The site on this target, a VapC family toxin from a type II toxin-antitoxin system of Halobacteria, posed a problem of mixed chemistry. Nonpolar side chains from a helix and nearby loops and strands lay among aspartates and glutamates, so a binder had to cover greasy surface while leaving charged groups with either water or a partner.

Target sequence: MFLGPKFLFAFFNPNDELHGASRALAEFARSGDLPYRQFIVNEHALDEAATRLKKRALLRYAELLFKAVDESGLFRFERVPDEAFEQGRDRFIEWDGNDASFTDFVISSHMEELGVDHIATYDRHYQLFDVVTIPHIDLG

Starting design, a 90-residue minibinder: DDDEDAALRATVKEFIAAVVASSDALDVIREVIKKIKKEDNTQEMLRKMVKIVPDELEKSADSDEADEEVKEKLFALLVLADAYLNYESR

All structures and effects on binding described here were computed, and none was measured.

At the start, binder helix 4 made most of the contacts, running from target E17 and A21 toward target L34, P135 and H136. Helix 2 added L26 and R30 beside target F28. Each variant was made from and compared with the template, the best design at that point. Target residues are labelled as such, and all others belong to the binder.

Variant 1 was D82E+A83R+Y87Q, all in helix 4. D82 had hydrogen-bonded to the backbone and side chain of target H136, while A83 and Y87 had rested on target L34 and P35, respectively. Predicted binding was far weaker. No reliable binding geometry emerged, so the cause was uncertain, though a long, charged arginine may have fitted poorly in alanine's nonpolar spot.

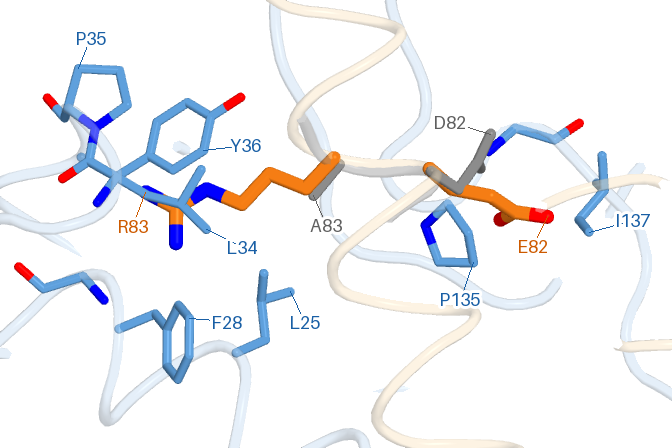
D82E+A83R laid onto the template's pose, with old side chains gray, new ones orange and target residues, including L34, P135 and H136, blue. Each close-up shows one of several predicted models, with close polar atoms joined by dashes; the text goes by what most predictions agree on, which may be fewer bonds.

Variant 2 combined A61N+F75R. A61 in helix 3 had no lasting target contact, and F75 in helix 4 had lain against target E17 and L18. This variant was predicted to bind more tightly and became the template. R75 formed a salt bridge with target E17 and a hydrogen bond to its backbone, while N61 stayed off the interface. Pairing with the acid was the likelier cause, although neither change was tested alone.

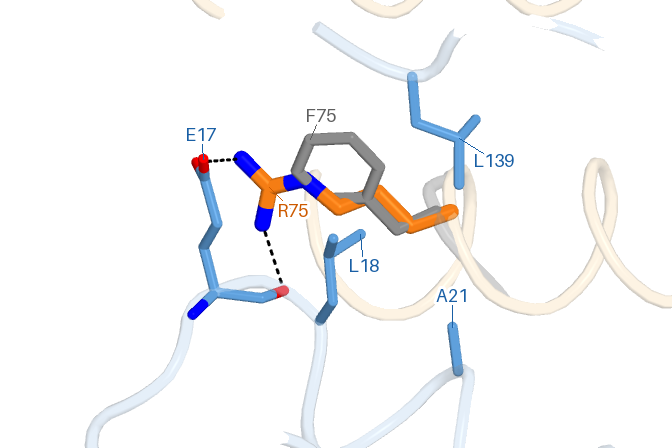
F75R beside target E17, L18 and A21.

In variant 3, L26F+L78I, one leucine had touched target A24 and F28, and the other, in helix 4, target I137 and L139. The pair weakened predicted binding. F26 added target E27 and I78 kept both partners, but D82 lost touch with target I137. These small differences did not clearly explain the result.

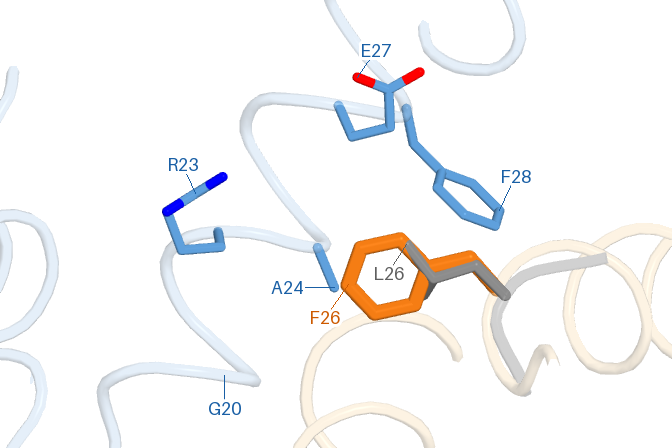
L26F near target A24, E27 and F28.

Variant 4, L26H+R90I, replaced the leucine on target A24 and F28 and the terminal arginine, which had a salt bridge to target D130 and a hydrogen bond to its backbone. It was predicted to bind much more weakly. H26 hydrogen-bonded to target E27 but left target F28, and I90 found no stable partner. Uncovering the ring and losing the charge pair could both have contributed.

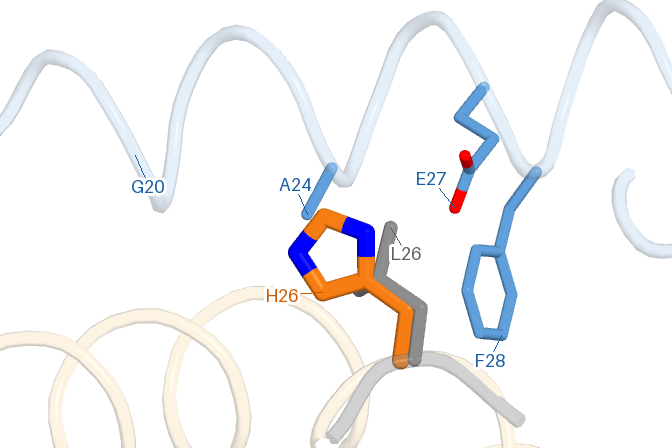
L26H near target A24, E27 and F28.

Variant 5 carried L78G+Y84R. L78 had covered target I137 and L139, while Y84, further along helix 4, had met target F28, D33 and L34. Predicted binding was about the same, and the template was kept. Both new residues only grazed the target, but P54 and L57 now reached target I137 and L139, perhaps making up for the missing leucine.

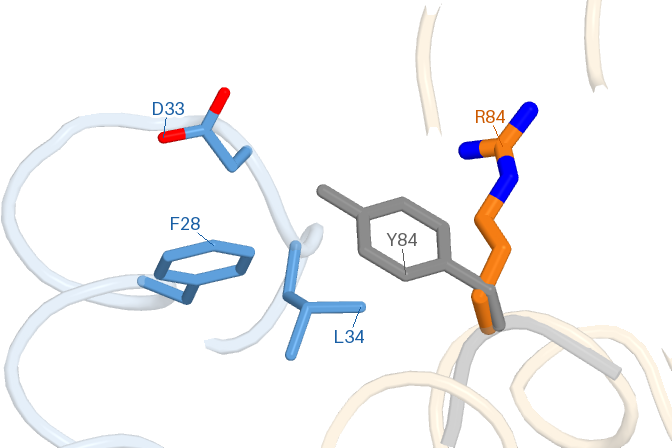
Y84R beside target F28, D33 and L34.

Variant 6 was K34R+V79M. K34 in helix 2 had no regular partner, and V79 in helix 4 had reached only target A21. Tighter binding was predicted, making this the new template. R34 remained unengaged, whereas M79 extended among target A21, L25, Y122, P135 and L139. The long, flexible methionine probably filled a nonpolar recess too deep for valine, though its effect was not isolated.

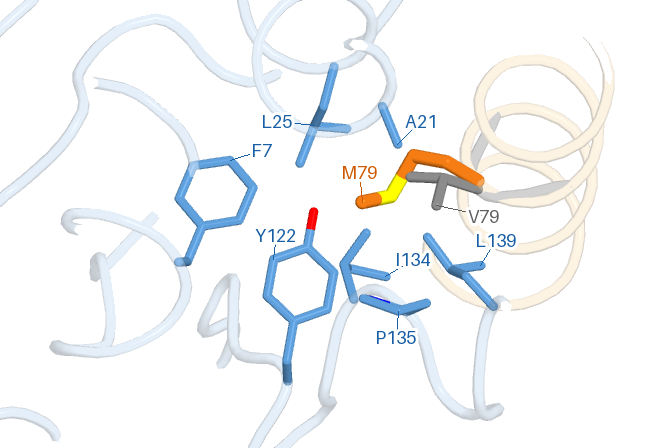
V79M among target A21, L25, Y122, P135 and L139.

Variant 7, M79L+Y84P, changed that methionine along with the tyrosine lying on target F28 and L34. It was predicted to bind far more weakly and could not be placed reliably on the target. Proline lacks the backbone NH that a helix needs and may have disrupted helix 4, so little could be learned about leucine at 79.

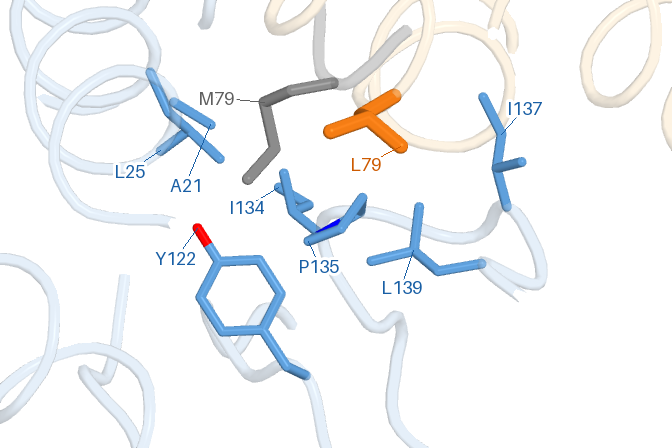
M79L with target L25, Y122 and P135.

Variant 8 introduced R75V+A76L. R75 had paired with target E17 and the backbone of target G140, and A76 had brushed target A21 and A24. The prediction was weaker binding. V75 settled against target L18 and L139, and L76 against target A24. K71 took over the bridge to target E17, but the binder's E68 also came near that acid. The new nonpolar contacts apparently did not offset this repulsion and the loss of arginine's bonds.

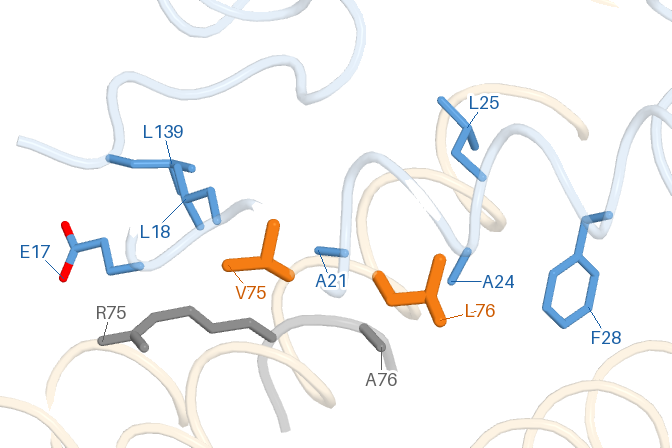
R75V+A76L near target E17, L18, A24 and L139.

Variant 9, I29K+R30K, altered helix 2. I29 had lightly touched target F28, while R30 had lain on that ring and formed a salt bridge with target D33. It was predicted to bind more weakly. K29 made no lasting contact, K30 turned to target E27, and R34 picked up target D33. With salt bridges still present, the cost may have come from losing arginine's flat end group or from putting a charge in place of isoleucine.

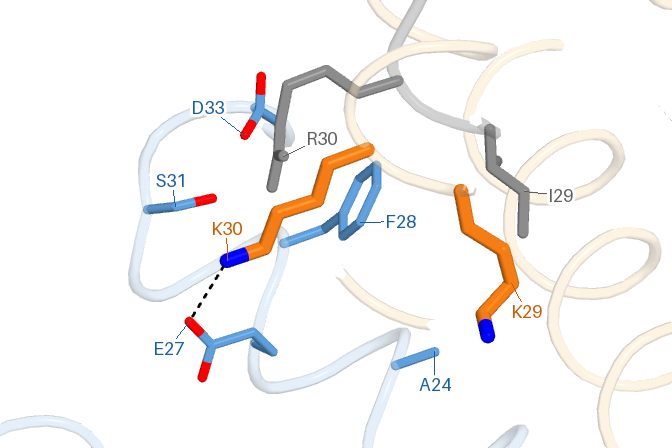
I29K+R30K near target E27, F28 and D33.

Variant 10 was R75Y+L78F+A83Y. R75 had bridged to target E17, L78 had covered target I137 and L139, and A83 had sat on target L34. Predicted binding fell sharply. The binder shifted, with Y75 hydrogen-bonding to target E17, F78 leaving the interface and Y83 spreading over target L34, P35, Y36 and I134. The added rings seemed too bulky for the original fit.

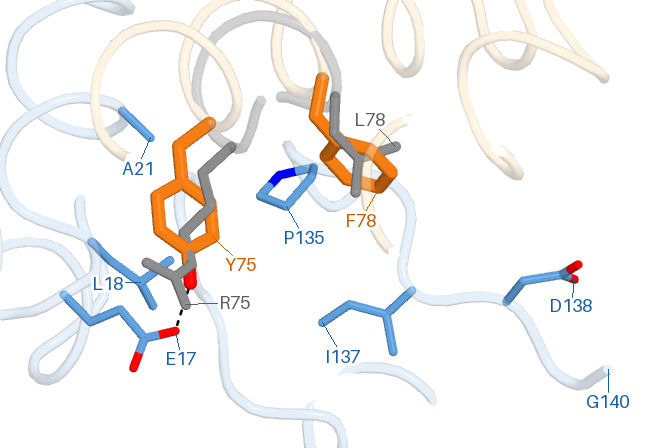
R75Y+L78F near target E17, A21 and I137.

Variant 11 joined K37G+Y84R+Y87A. K37 in helix 2 had no persistent contact, Y84 had lain on target F28 and L34, and Y87 on target P35, Y36 and H118. It was predicted to bind more tightly and replaced the template. G37 stayed clear, R84 only skimmed the target, and A87 retained target P35 and Y36. Elsewhere, I33 reached target F28, R34 bridged to target D33, and S89 made a backbone hydrogen bond with target H118. Removing the tyrosines may have let these neighbours settle closer, but no single change could be credited.

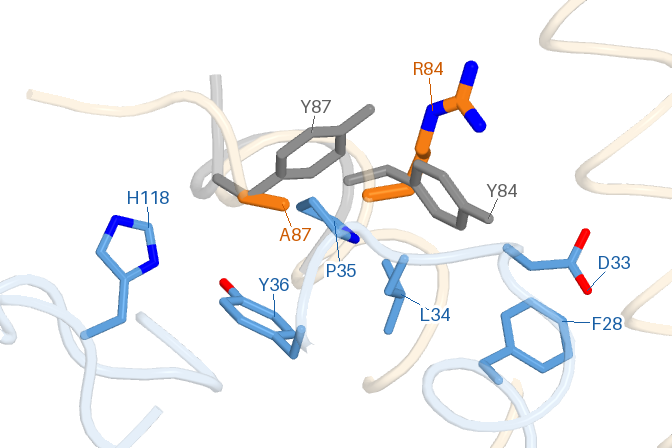
Y84R+Y87A beside target D33, L34, P35 and Y36.

In variant 12, P54A+L78G+D82S, P54 of helix 3 had been unengaged and L78 had covered target I137 and L139. D82 had lain against target P135 and H136, bonding to the latter's backbone. Binding was predicted to weaken. Neither A54 nor G78 held the target, and S82 kept the hydrogen bond but packed only against target P135. Since L78G had been tolerated in variant 5, suspicion fell on the serine or on losing the proline that had then stood in for leucine.

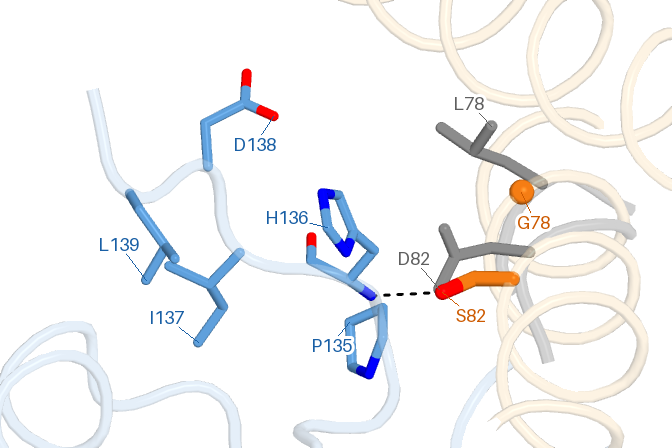
L78G+D82S along target P135, H136, I137 and L139.

Variant 13 was V53I+A76I+D82S. V53 in helix 3 had no steady partner, A76 had grazed target A21 and A24, and D82 had held target P135 and H136. This combination was also predicted to bind more weakly. I53 stayed off the target, I76 met target G20 and A21, and S82 lost target H136 altogether. Serine was probably too short to replace aspartate fully.

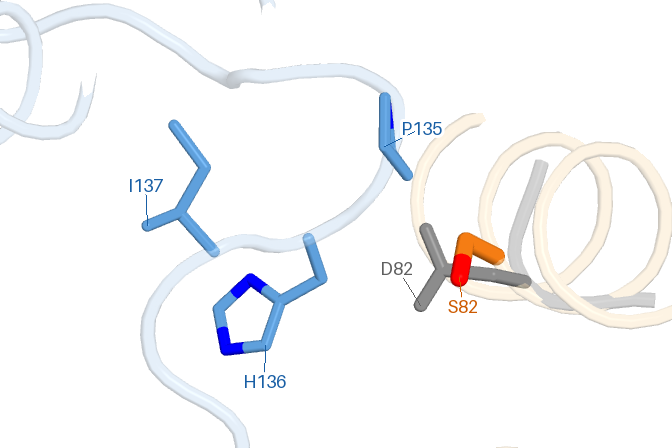
D82S beside target P135, H136 and I137.

Variant 14, A76I+R90Q, changed the same lightly engaged alanine and the arginine bridging target D117 and D130. Predicted binding hardly moved, and the template stayed. I76 touched target G20, while Q90 gave up the salt bridges and hydrogen-bonded to target H118. The new contacts may have balanced the loss, as exposed salt bridges often contribute only modestly.

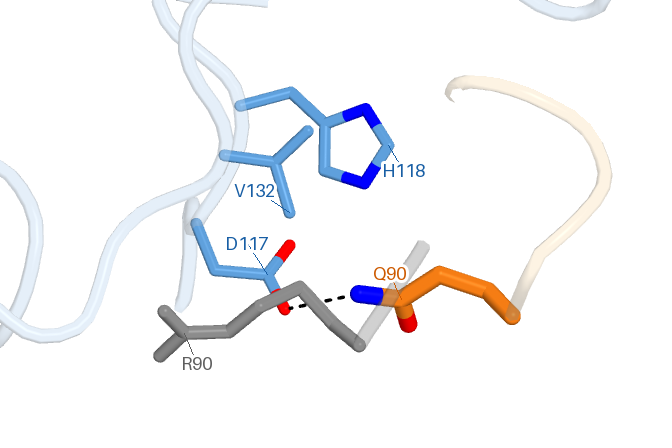
R90Q near target D117, H118 and V132, with the old binder laid onto the new pose.

Variant 15 paired D82S+R90Q, replacing the aspartate at target H136 and the arginine between target D117 and D130. Here the prediction was weaker binding. Q90 again found target H118, S82 kept only target P135, and L78 slipped off target I137. Because R90Q had been tolerated in variant 14, D82S was the likelier liability.

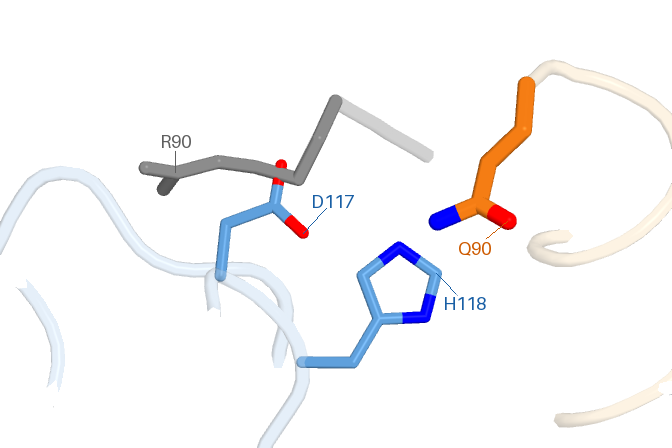
R90Q near target D117 and H118, with the old binder laid onto the new pose.

Variant 16 carried R84M+S89K. R84 had skimmed target D33 and L34, and S89, in the terminal loop, had contacted target H118 and V132. It was predicted to bind about as tightly as the template and was not adopted. M84 leaned on target L34 and K89 kept the backbone bond with target H118, while R90 lost some contact with target D117 and D130. Gains and losses plausibly cancelled.

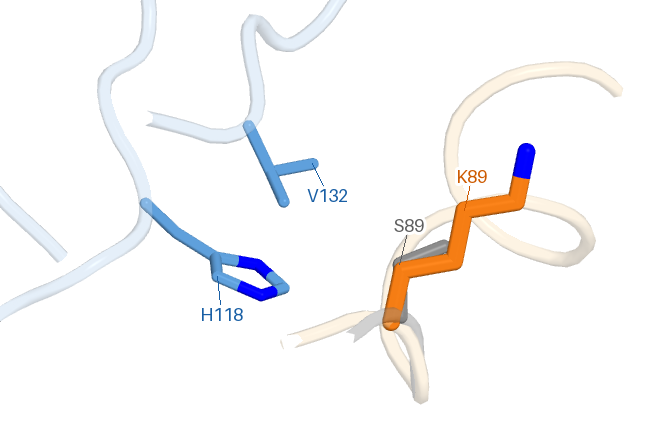
S89K beside target H118 and V132.

Variant 17 was V50L+E65K+A76I. V50 in helix 3 had touched target I137, E65 in helix 4 had no lasting contact, and A76 had brushed target A21 and A24. Predicted binding was essentially unchanged, so the template stood. L50 kept target I137, K65 remained free, and I76 met target G20 and A24. These positions appeared fairly tolerant.

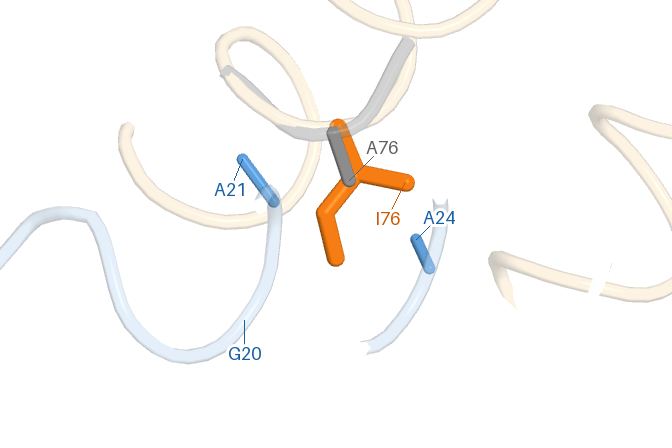
A76I beside target G20, A21 and A24.

Variant 18 combined R30A+E72Q+D82P. R30 had engaged target F28 and D33, E72 in helix 4 had touched target G20, and D82 had bonded to target H136. It was predicted to bind far more weakly, with no dependable arrangement of the complex. A proline within helix 4 and the removal of arginine's contacts were both plausible causes.

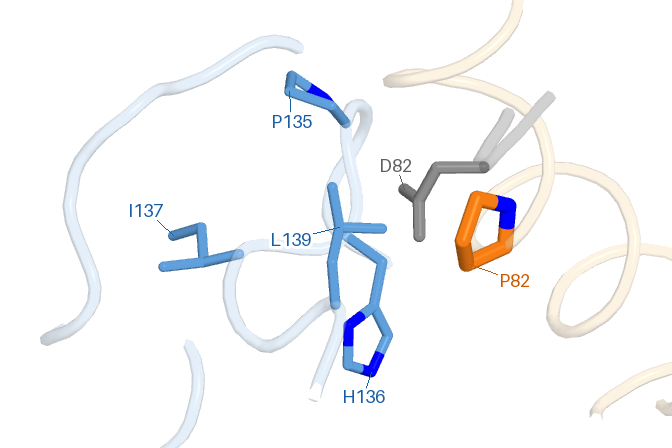
D82P with target P135, H136 and I137.

Variant 19, R34G+A83V, replaced an arginine paired with target D33 and the alanine on target L34. A large loss of binding was predicted. G34 made no contact and V83 added target L25, while I33, A87 and S89 lost their links to target F28, Y36 and H118, respectively. Valine may have wedged the surfaces apart, or glycine may have loosened helix 2 as well as removing a salt bridge.

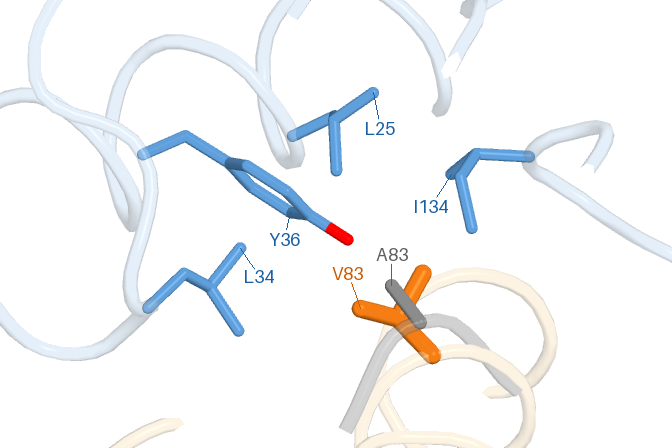
A83V among target L25, L34, Y36 and I134.

The best design overall was variant 11, which carried K34R+K37G+A61N+F75R+V79M+Y84R+Y87A relative to the start. Its interface was modelled with confidence, and it was predicted to bind far more tightly than the starting design.

Final sequence: DDDEDAALRATVKEFIAAVVASSDALDVIREVIRKIGKEDNTQEMLRKMVKIVPDELEKSNDSDEADEEVKEKLRALLMLADARLNAESR

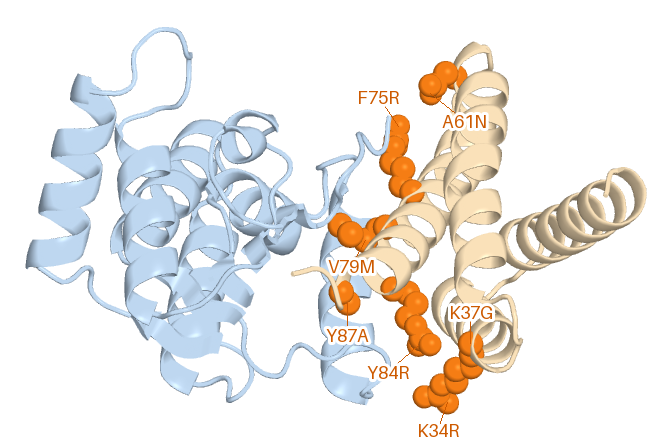
The whole final complex, with the target pale blue, the binder pale orange and side chains that differ from the start as orange spheres.

Taken together, the predictions favored a helix with a nonpolar centre and polar anchors around it, although changes always came in groups and individual roles remained inferences. At the centre, they favored a long, flexible methionine at 79 reaching target L25, Y122 and P135. Around it sat leucines at 26 and 80 on target A24 and F28, a more dispensable leucine at 78, and small alanines at 83 and 87 against target L34 to Y36.

The preferred anchors were aspartate at 82 for the backbone of target H136, arginine at 75 for target E17, and arginines at 30 and 34 for target D33. Position 90 appeared to suit a polar side chain, arginine or glutamine, while 50, 76, 84 and 89 allowed some variety. The predictions disfavored designs with proline in helix 4, serine at 82, larger residues at 83, rings at 26 or no positive charge at 75. Added bulk looked useful where there was a recess to fill, and elsewhere it often came with the loss of neighbouring contacts.